# Substitutions in a minibinder against ribosomal RNA small subunit methyltransferase E

The target is ribosomal RNA small subunit methyltransferase E from an unclassified Sulfurovum.

Target sequence: MRYLYHPHAKESFLALVENDYKYIIKARRHTLGDRIFLRNLSDTHLYRYEIQTITKKEAHIALVDYETQLVEAKHKLHIGWCVIDPKSIEKSIASLNEMGVDKITFIYCDRSQKNFKIDFERLEKILISSSSQCGRSSIITLEHSPTLEDFKRTYPNSLMVNFSTTHLGHNALIDTLVIGCEGGFTPNEMRLYDGQIVGFDTPLILKSQSAALAVASKVLL

Starting binder sequence: GPLPLTPEQQEQLREMVENDDDVQEVLLYFDLDNPFIGWDDEDWDAFFEFYHELRDEFGKPFPPM

Folding the sequences together gives this model.
């Protein structure tokens, strides 16, 4: 169910202002008496509100009812993602969110460009918009790690996605996978994952963001 | 009133509507580029009029909410 994110969803009365007003009233052209769904993304409730007044700058809505509704993937997939160009992250993270990825840890791997900065506030806005469109009752949890060594220490059973004769299969019960950046993994990084490397059954070389989507598809869909 | 978007911004909006990008993605994209600074009600009215004309042109009705 599509919804409007509102941090104060649960309150008996809300005023839709600024971008919320523009979205509901100007873009979607909702009118008096219309009912819309809201989530606060702090709880698991889907709230239904009715539009009671519309002014030039605000719409006032009143709570009608709510129900508990979890909308999430059946399995919790965690992606350790070596930092790539932030533009590429921003273009693909919404797709990972709607596939139901649970958590992403951005890792400054050996070949990640150190000048790439991850704007977590910007990514959170993208994730909220994605969830409101696909009906997901949560957003991806975002983390960071300074190195792959630190990540492996925290998640010792994680698998590395790289070239391997051991292939990632459909419906694999995998909790945590690491995806390389544009330059791939160094020999030191691959040694950390000796015996824990899986690959795709393809001779094609995937971009980092394509590998992330392929992993999400194989594990979650 | 006059449309407060450059020709490049108009083409970007056209592409997003043709691709059926959600209106929240559209608003987020343009907010990140900050064309909205200094817009009054007439500017917003012109923007949404153009936006709806594009949706009509491409046959993109809003799904139920």
């Amino acid at each position: 169910m599509r919804y409007l994110y509102h941090p104060h969803a649960k309150e008996s009365f809300l005023a839709l202002v600024e971008n919320d007003y523009k979205y509901i009233i100007k873009a979607r052209r909702h009118t008096l008496g219309d009912r819309i769904f809201l989530r606060n993304l702090s709880d698991t409730h889907l709230y239904r509100y009715e539009i009671q007044t519309i002014t030039k700058k605000e719409a006032h809505i009143a709570l009608v009812d709510y129900e508990t509704q979890l909308v999430e993937a059946k399995h919790k997939l965690h992606i350790g993602w070596c930092v790539i160009d932030p533009k590429s992250i921003e273009k693909s993270i919404a797709s990972l969110n709607e596939m139901g990825v649970d958590k992403i840890t951005f890792i400054y791997c050996d070949r990640s460009q150190k000048n790439f900065k991850i704007d977590f506030e910007r990514l959170e806005k993208i994730l909220i918009s994605s969830s409101s469109q696909c009906g997901r009752s949560s957003i991806i949890t975002l983390e960071h790690s300074p190195t792959l060594e630190d990540f492996k220490r925290t998640y010792p059973n994680s698998l590395m996605v790289n070239f391997s004769t051991t292939h990632l299969g459909h419906n694999a019960l995998i909790d945590t996978l690491v995806i390389g950046c544009e330059g791939g993994f160094t020999p030191n990084e691959m040694r950390l994952y000796d015996g824990q490397i899986v690959g795709f059954d393809t001779p094609l070389i995937l971009k980092s963001q394509s590998a992330a989507l392929a992993v999400a598809s194989k594990v979650l869909l | 009133g006059p449309l407060p978007l450059t020709p490049e911004q108009q083409e970007q909006l056209r592409e997003m509507v043709e691709n059926d990008d959600d209106v929240q993605e559209v608003l987020l994209y343009f907010d990140l580029d900050n064309p909205f600074i200094g817009w009054d009600d007439e500017d917003w009215d012109a923007f949404f009029e153009f936006y709806h004309e594009l949706r009509d042109e491409f046959g993109k009705p809003f799904p139920p909410m």

All structures and changes in binding described here are computed predictions, and none has been checked by experiment.

## Step 1: F62L

With F62L, predicted binding stays about the same. In this binder loop, leucine rests against the target's Ala27 and Arg28 just as phenylalanine does, which suggests that the aromatic ring is dispensable. The starting design remains the reference, meaning the best design so far, on which each new substitution is made.

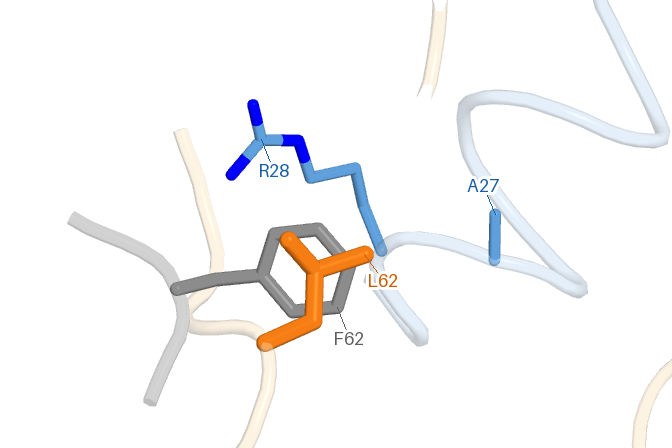
F62L beside target Ala27 and Arg28, with the old side chain in gray, the new one in orange and target residues in blue. Only one of the repeated predictions is pictured each time, with dashes for its possible hydrogen bonds; a bond that most other predictions lack is treated as absent in the text.

## Step 2: G1H

Relative to the reference, G1H strengthens the modelled association with the target. Neither glycine nor histidine makes a lasting target contact from the binder's N-terminus, and binder Met65 loses touch with target Ile36, so the contacts do not explain the gain. G1H is carried forward.

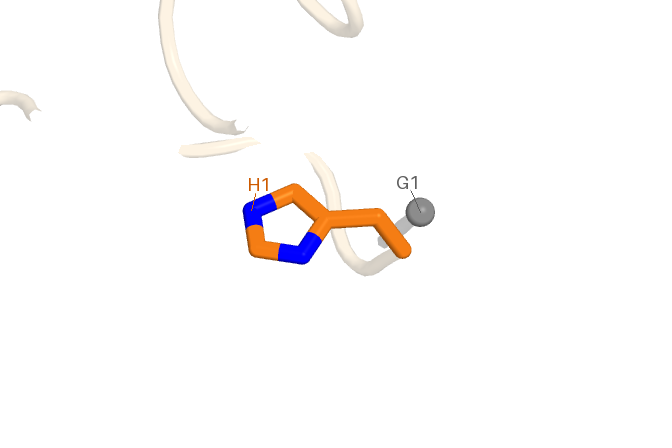
G1H, with no target residue near enough to be drawn.

## Step 3: F62R

One would expect the F62R variant to bind more weakly than the reference. The loop residue gives up its contacts with target Ala27 and Arg28 and brings a positive charge close to target Arg29. Since leucine is tolerated here, lost nonpolar contact and charge repulsion are the likely causes. Phe62 stays.

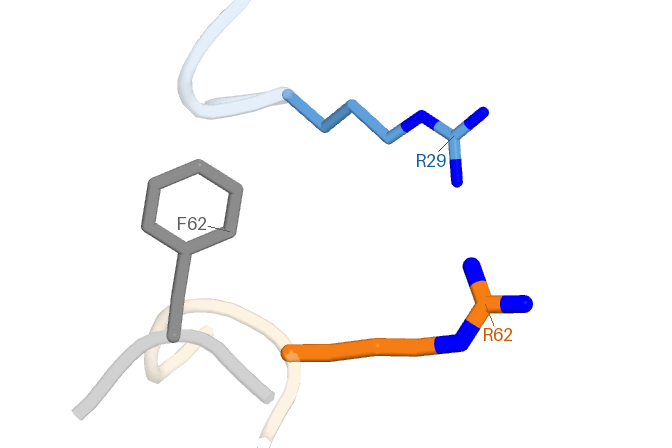
F62R near target Arg29, with the old binder laid onto the new pose.

## Step 4: P63R

For P63R, the predicted consequence for complex formation is a loss. Binder Pro63, in the same loop, lies against target Arg2 and forms a backbone hydrogen bond to target Arg28. Arginine keeps that bond, but its side chain sits near both target arginines and is probably repelled by them. The substitution is dropped.

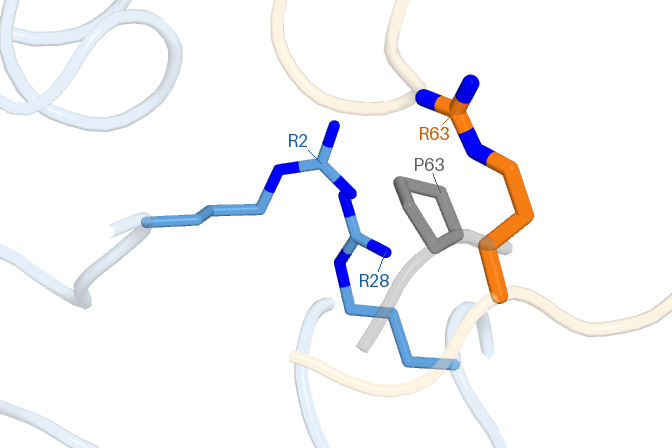
P63R with target Arg2 and Arg28.

## Step 5: D22L

Against the reference, D22L comes out weaker in predicted binding. Binder Asp22, just before the second helix, touches target Gln133, and leucine touches both Gln133 and Ser129. The added contact may not repay the loss of a negative charge near target Arg2 and Arg28, each of which pairs with the aspartate in some earlier models. Asp22 is retained.

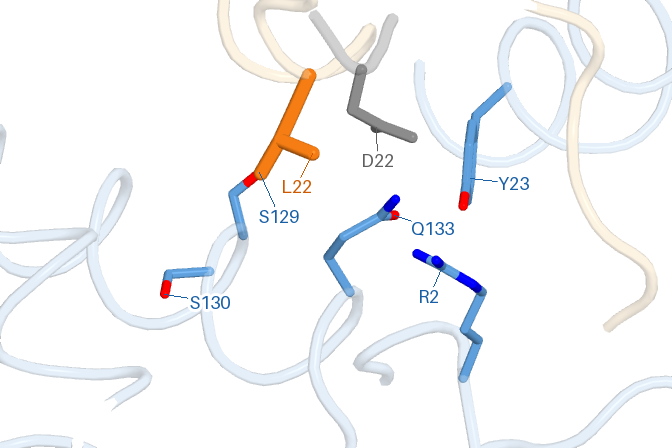
D22L among target Arg2, Tyr23, Ser129, Ser130 and Gln133.

## Step 6: V23P

With V23P, predicted binding goes up. At the start of the binder's second helix, proline keeps valine's contacts with target Tyr23 and Ala27 and also reaches Arg28. Nearby, binder Asp22 gains a hydrogen bond to target Tyr23 and a salt bridge with Arg28, and binder Glu25 bonds to target Gln133, although some contacts elsewhere lapse.

Proline often suits the first turn of a helix, where its missing amide hydrogen is not needed, and its rigidity may help to position these neighbors. V23P joins G1H in the reference.

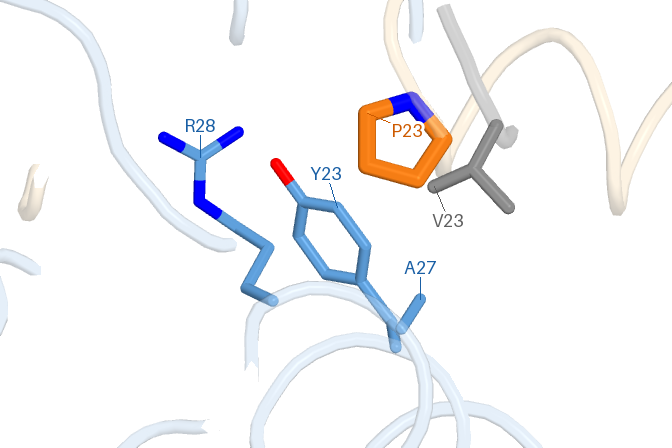
V23P with target Tyr23, Ala27 and Arg28.

## Step 7: D31S

Relative to the reference, D31S leaves the modelled association essentially unaltered. Binder Asp31 forms a salt bridge from a loop to target Lys125, whereas serine has no persistent partner. The bridge may be worth little, as is common for charge pairs exposed to water, or new contacts from binder Met65 to target Tyr3 and Leu4 may offset its loss. Asp31 stays.

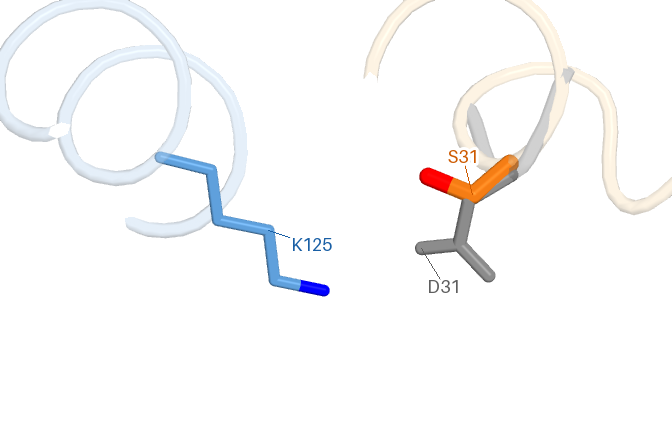
D31S near target Lys125.

## Step 8: L27F

The L27F variant is expected to bind more tightly than the reference. From the second helix, both side chains lie against target Lys22 and Tyr23. The partners are unchanged, but a broad aromatic ring plausibly fits the tyrosine and the lysine's hydrocarbon stem better. Polar contacts also shift: binder Glu25 gains a hydrogen bond to target Ser129, while binder Asp31 loses its salt bridge. L27F is carried forward.

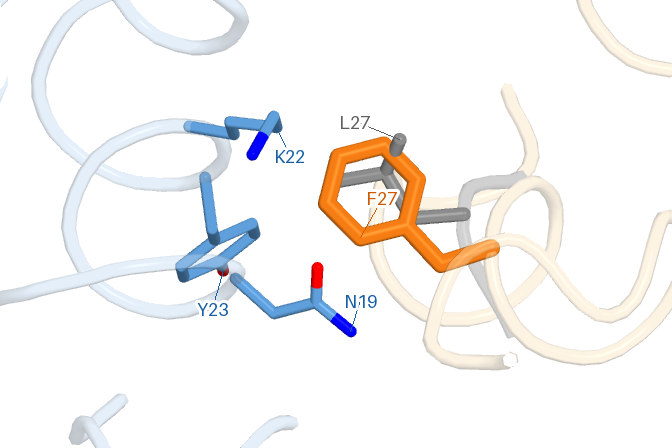
L27F with target Asn19, Lys22 and Tyr23.

## Step 9: D22Y

D22Y brings a large predicted loss in complex formation. In the current reference, binder Asp22 forms salt bridges with target Arg2 and Arg28 and a hydrogen bond to Tyr23. Tyrosine makes none of these and only leans on target Ser130 and Gln133, while binder Glu25 loses its hydrogen bonds as well. Together with D22L, this suggests that a larger neutral side chain cannot replace the small carboxylate. The reference is unchanged.

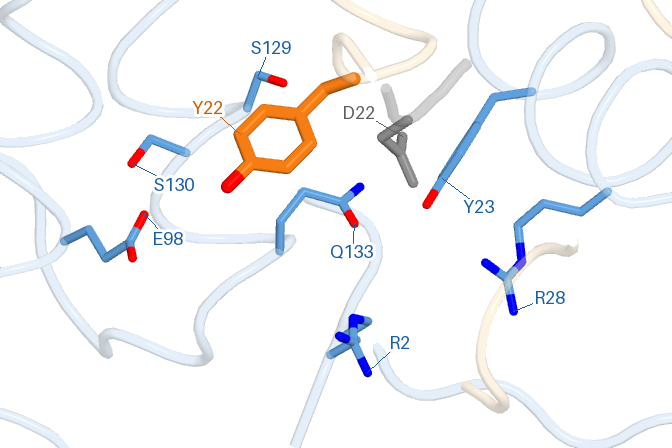
D22Y among target Arg2, Tyr23, Arg28, Glu98, Ser129, Ser130 and Gln133.

## Step 10: L28I

Set against the reference, L28I is stronger in computed binding. In the second helix, isoleucine preserves leucine's contacts with target Lys125 and Ile126 and its backbone hydrogen bond to Arg122. Farther away, binder Pro63 and Met65 gain contact with target Arg2, while binder Asp22 loses its bridge to target Arg28. The differently branched side chain may fit better, but the contacts give no clear reason. L28I enters the reference.

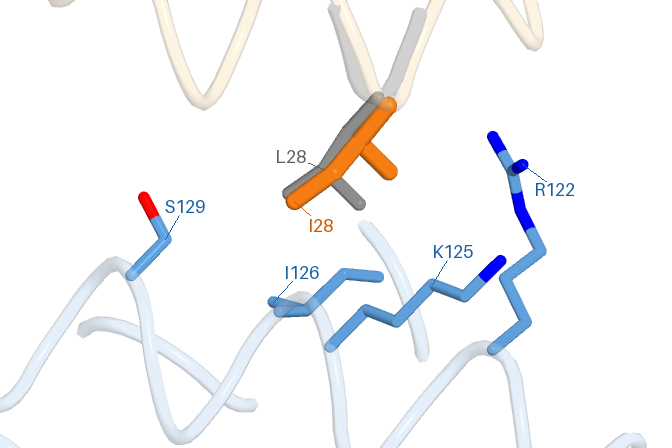
L28I with target Arg122, Lys125, Ile126 and Ser129.

## Step 11: Y29H

With Y29H, predicted binding holds roughly steady. Either ring only grazes target Arg122 from the second helix, so this position appears peripheral. Binder Gln24 loses its hydrogen bond to target Ser132 without evident cost. Tyr29 is kept.

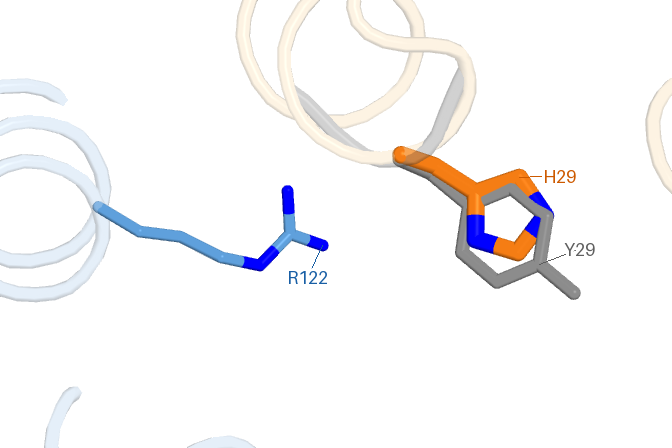
Y29H near target Arg122.

## Step 12: H52E

Relative to the reference, H52E greatly weakens the modelled association. His52, in the binder's third helix, hydrogen-bonds to the backbone of target Lys26 and Ala27 and nestles against Ala27 and Arg29. Glutamate trades all this for a salt bridge with Arg29, and binder Phe62 slips off target Ala27 and Arg28. A carboxylate cannot donate a hydrogen bond to a backbone carbonyl, and complementary charge seems poor compensation. His52 stays.

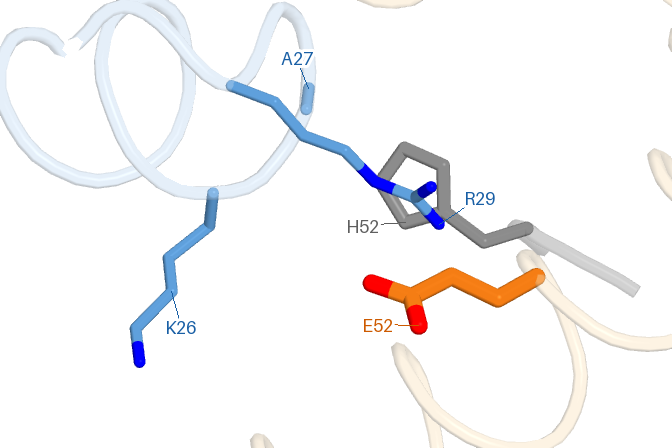
H52E with target Lys26, Ala27 and Arg29.

## Step 13: M65E

One would expect the M65E variant to bind about as tightly as the reference. The binder's C-terminal methionine touches target Arg2, Tyr3, Leu4, Tyr23, Ile24, Arg28 and Ile36, while glutamate holds on to none of them. The preceding loop rearranges, with binder Phe62 and Pro63 engaging target Arg29. Either this compensates, or the methionine contributes less than its many neighbors imply. The substitution is not adopted.

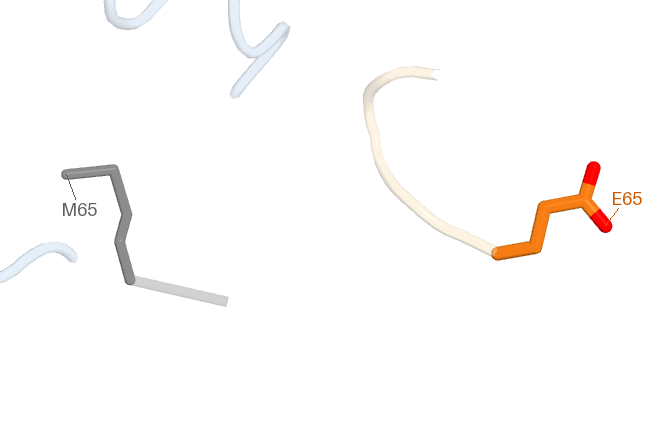
M65E, with the old binder laid onto the new pose and no target residue close enough to draw.

## Step 14: M65D

M65D makes no appreciable difference to predicted complex formation. The shorter acid also lacks a stable target contact, and the binder loop shifts toward target Arg29 in the same way. This supports the idea that the tail has more than one workable arrangement. The reference keeps Met65.

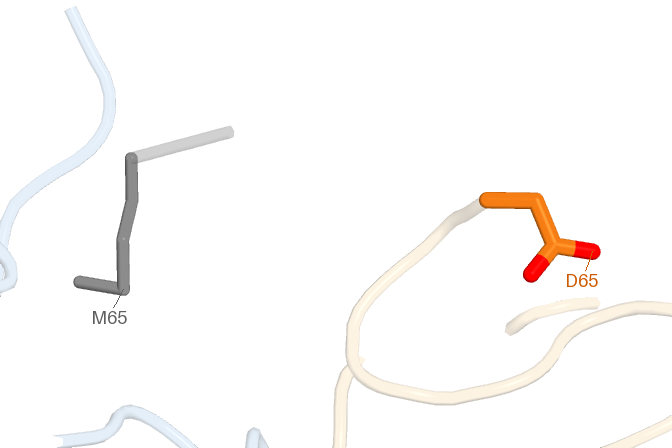
M65D, with the old binder overlaid on the new pose and no target residue within drawing range.

## Step 15: H52Q

Compared with the reference, H52Q is far weaker in predicted binding. Glutamine touches and hydrogen-bonds to target Arg29, but misses the backbone of Lys26 and Ala27. Both a charged and a neutral replacement thus lose these backbone bonds, which points to the shape and bonding geometry of the histidine ring as what matters. His52 is retained.

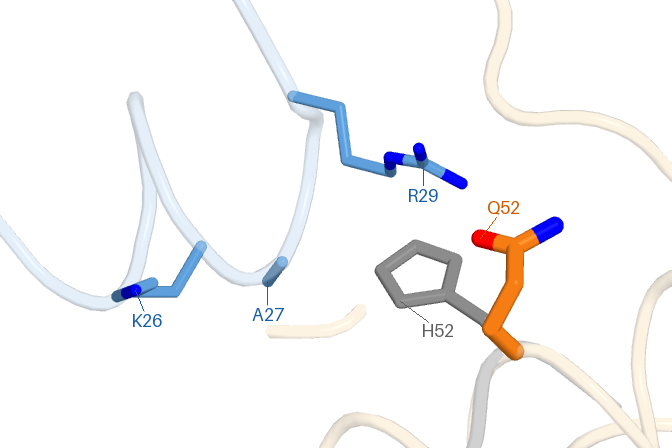
H52Q with target Lys26, Ala27 and Arg29.

## Step 16: F27L

With F27L, predicted binding drops sharply. This reverses step 8, now in a binder carrying Ile28. Leucine still meets target Lys22 and Tyr23, and no other contact changes, so the contacts alone do not explain the size of the drop. Both directions of the exchange favor phenylalanine, perhaps because its ring covers the same partners more fully. Phe27 stays.

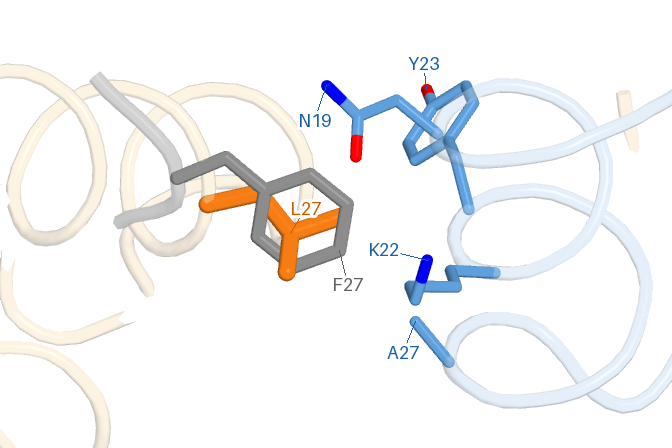
F27L with target Asn19, Lys22, Tyr23 and Ala27.

## The final design: G1H/V23P/L27F/L28I

The best design overall carries G1H/V23P/L27F/L28I. It is predicted to bind far better than the starting design, and its interface is modelled with confidence.

Final binder sequence: HPLPLTPEQQEQLREMVENDDDPQEVFIYFDLDNPFIGWDDEDWDAFFEFYHELRDEFGKPFPPM

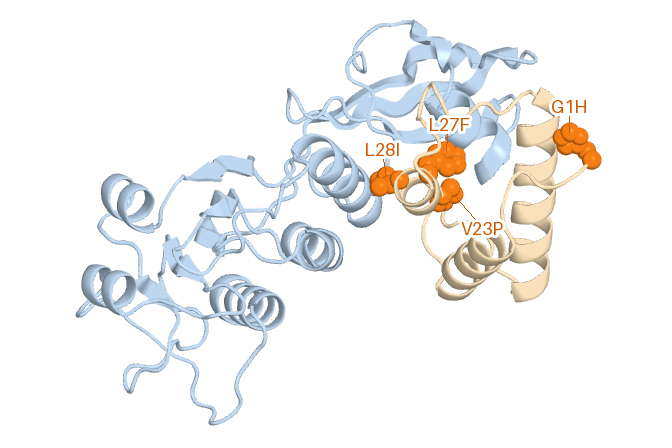
The final complex, with the target in pale blue, the binder in pale orange and the side chains that differ from the start as orange spheres.

## What this target wants from a binder

The predictions favor a binder that covers the target helix running through Lys22, Tyr23, Lys26, Ala27 and Arg28. The clearest preferences on the binder are an aromatic ring at position 27, a histidine at 52 that bonds to the target backbone, and a small acidic residue at 22 near the target's arginines. Proline at 23 and isoleucine at 28 are also favored, as is histidine at 1, for no evident structural reason. Position 62 accepts either nonpolar residue tried, phenylalanine or leucine. Binder Gln24, Trp44, Asp45 and Phe48 also line the interface, but their importance is untested.

The predictions disfavor arginine at binder positions 62 and 63, which face a positively charged patch, along with bulky neutral residues at 22 and glutamate or glutamine at 52. Positions 29, 31 and 65 tolerate the substitutions tried, so a salt bridge or a broad set of contacts in a model does not by itself make a residue essential.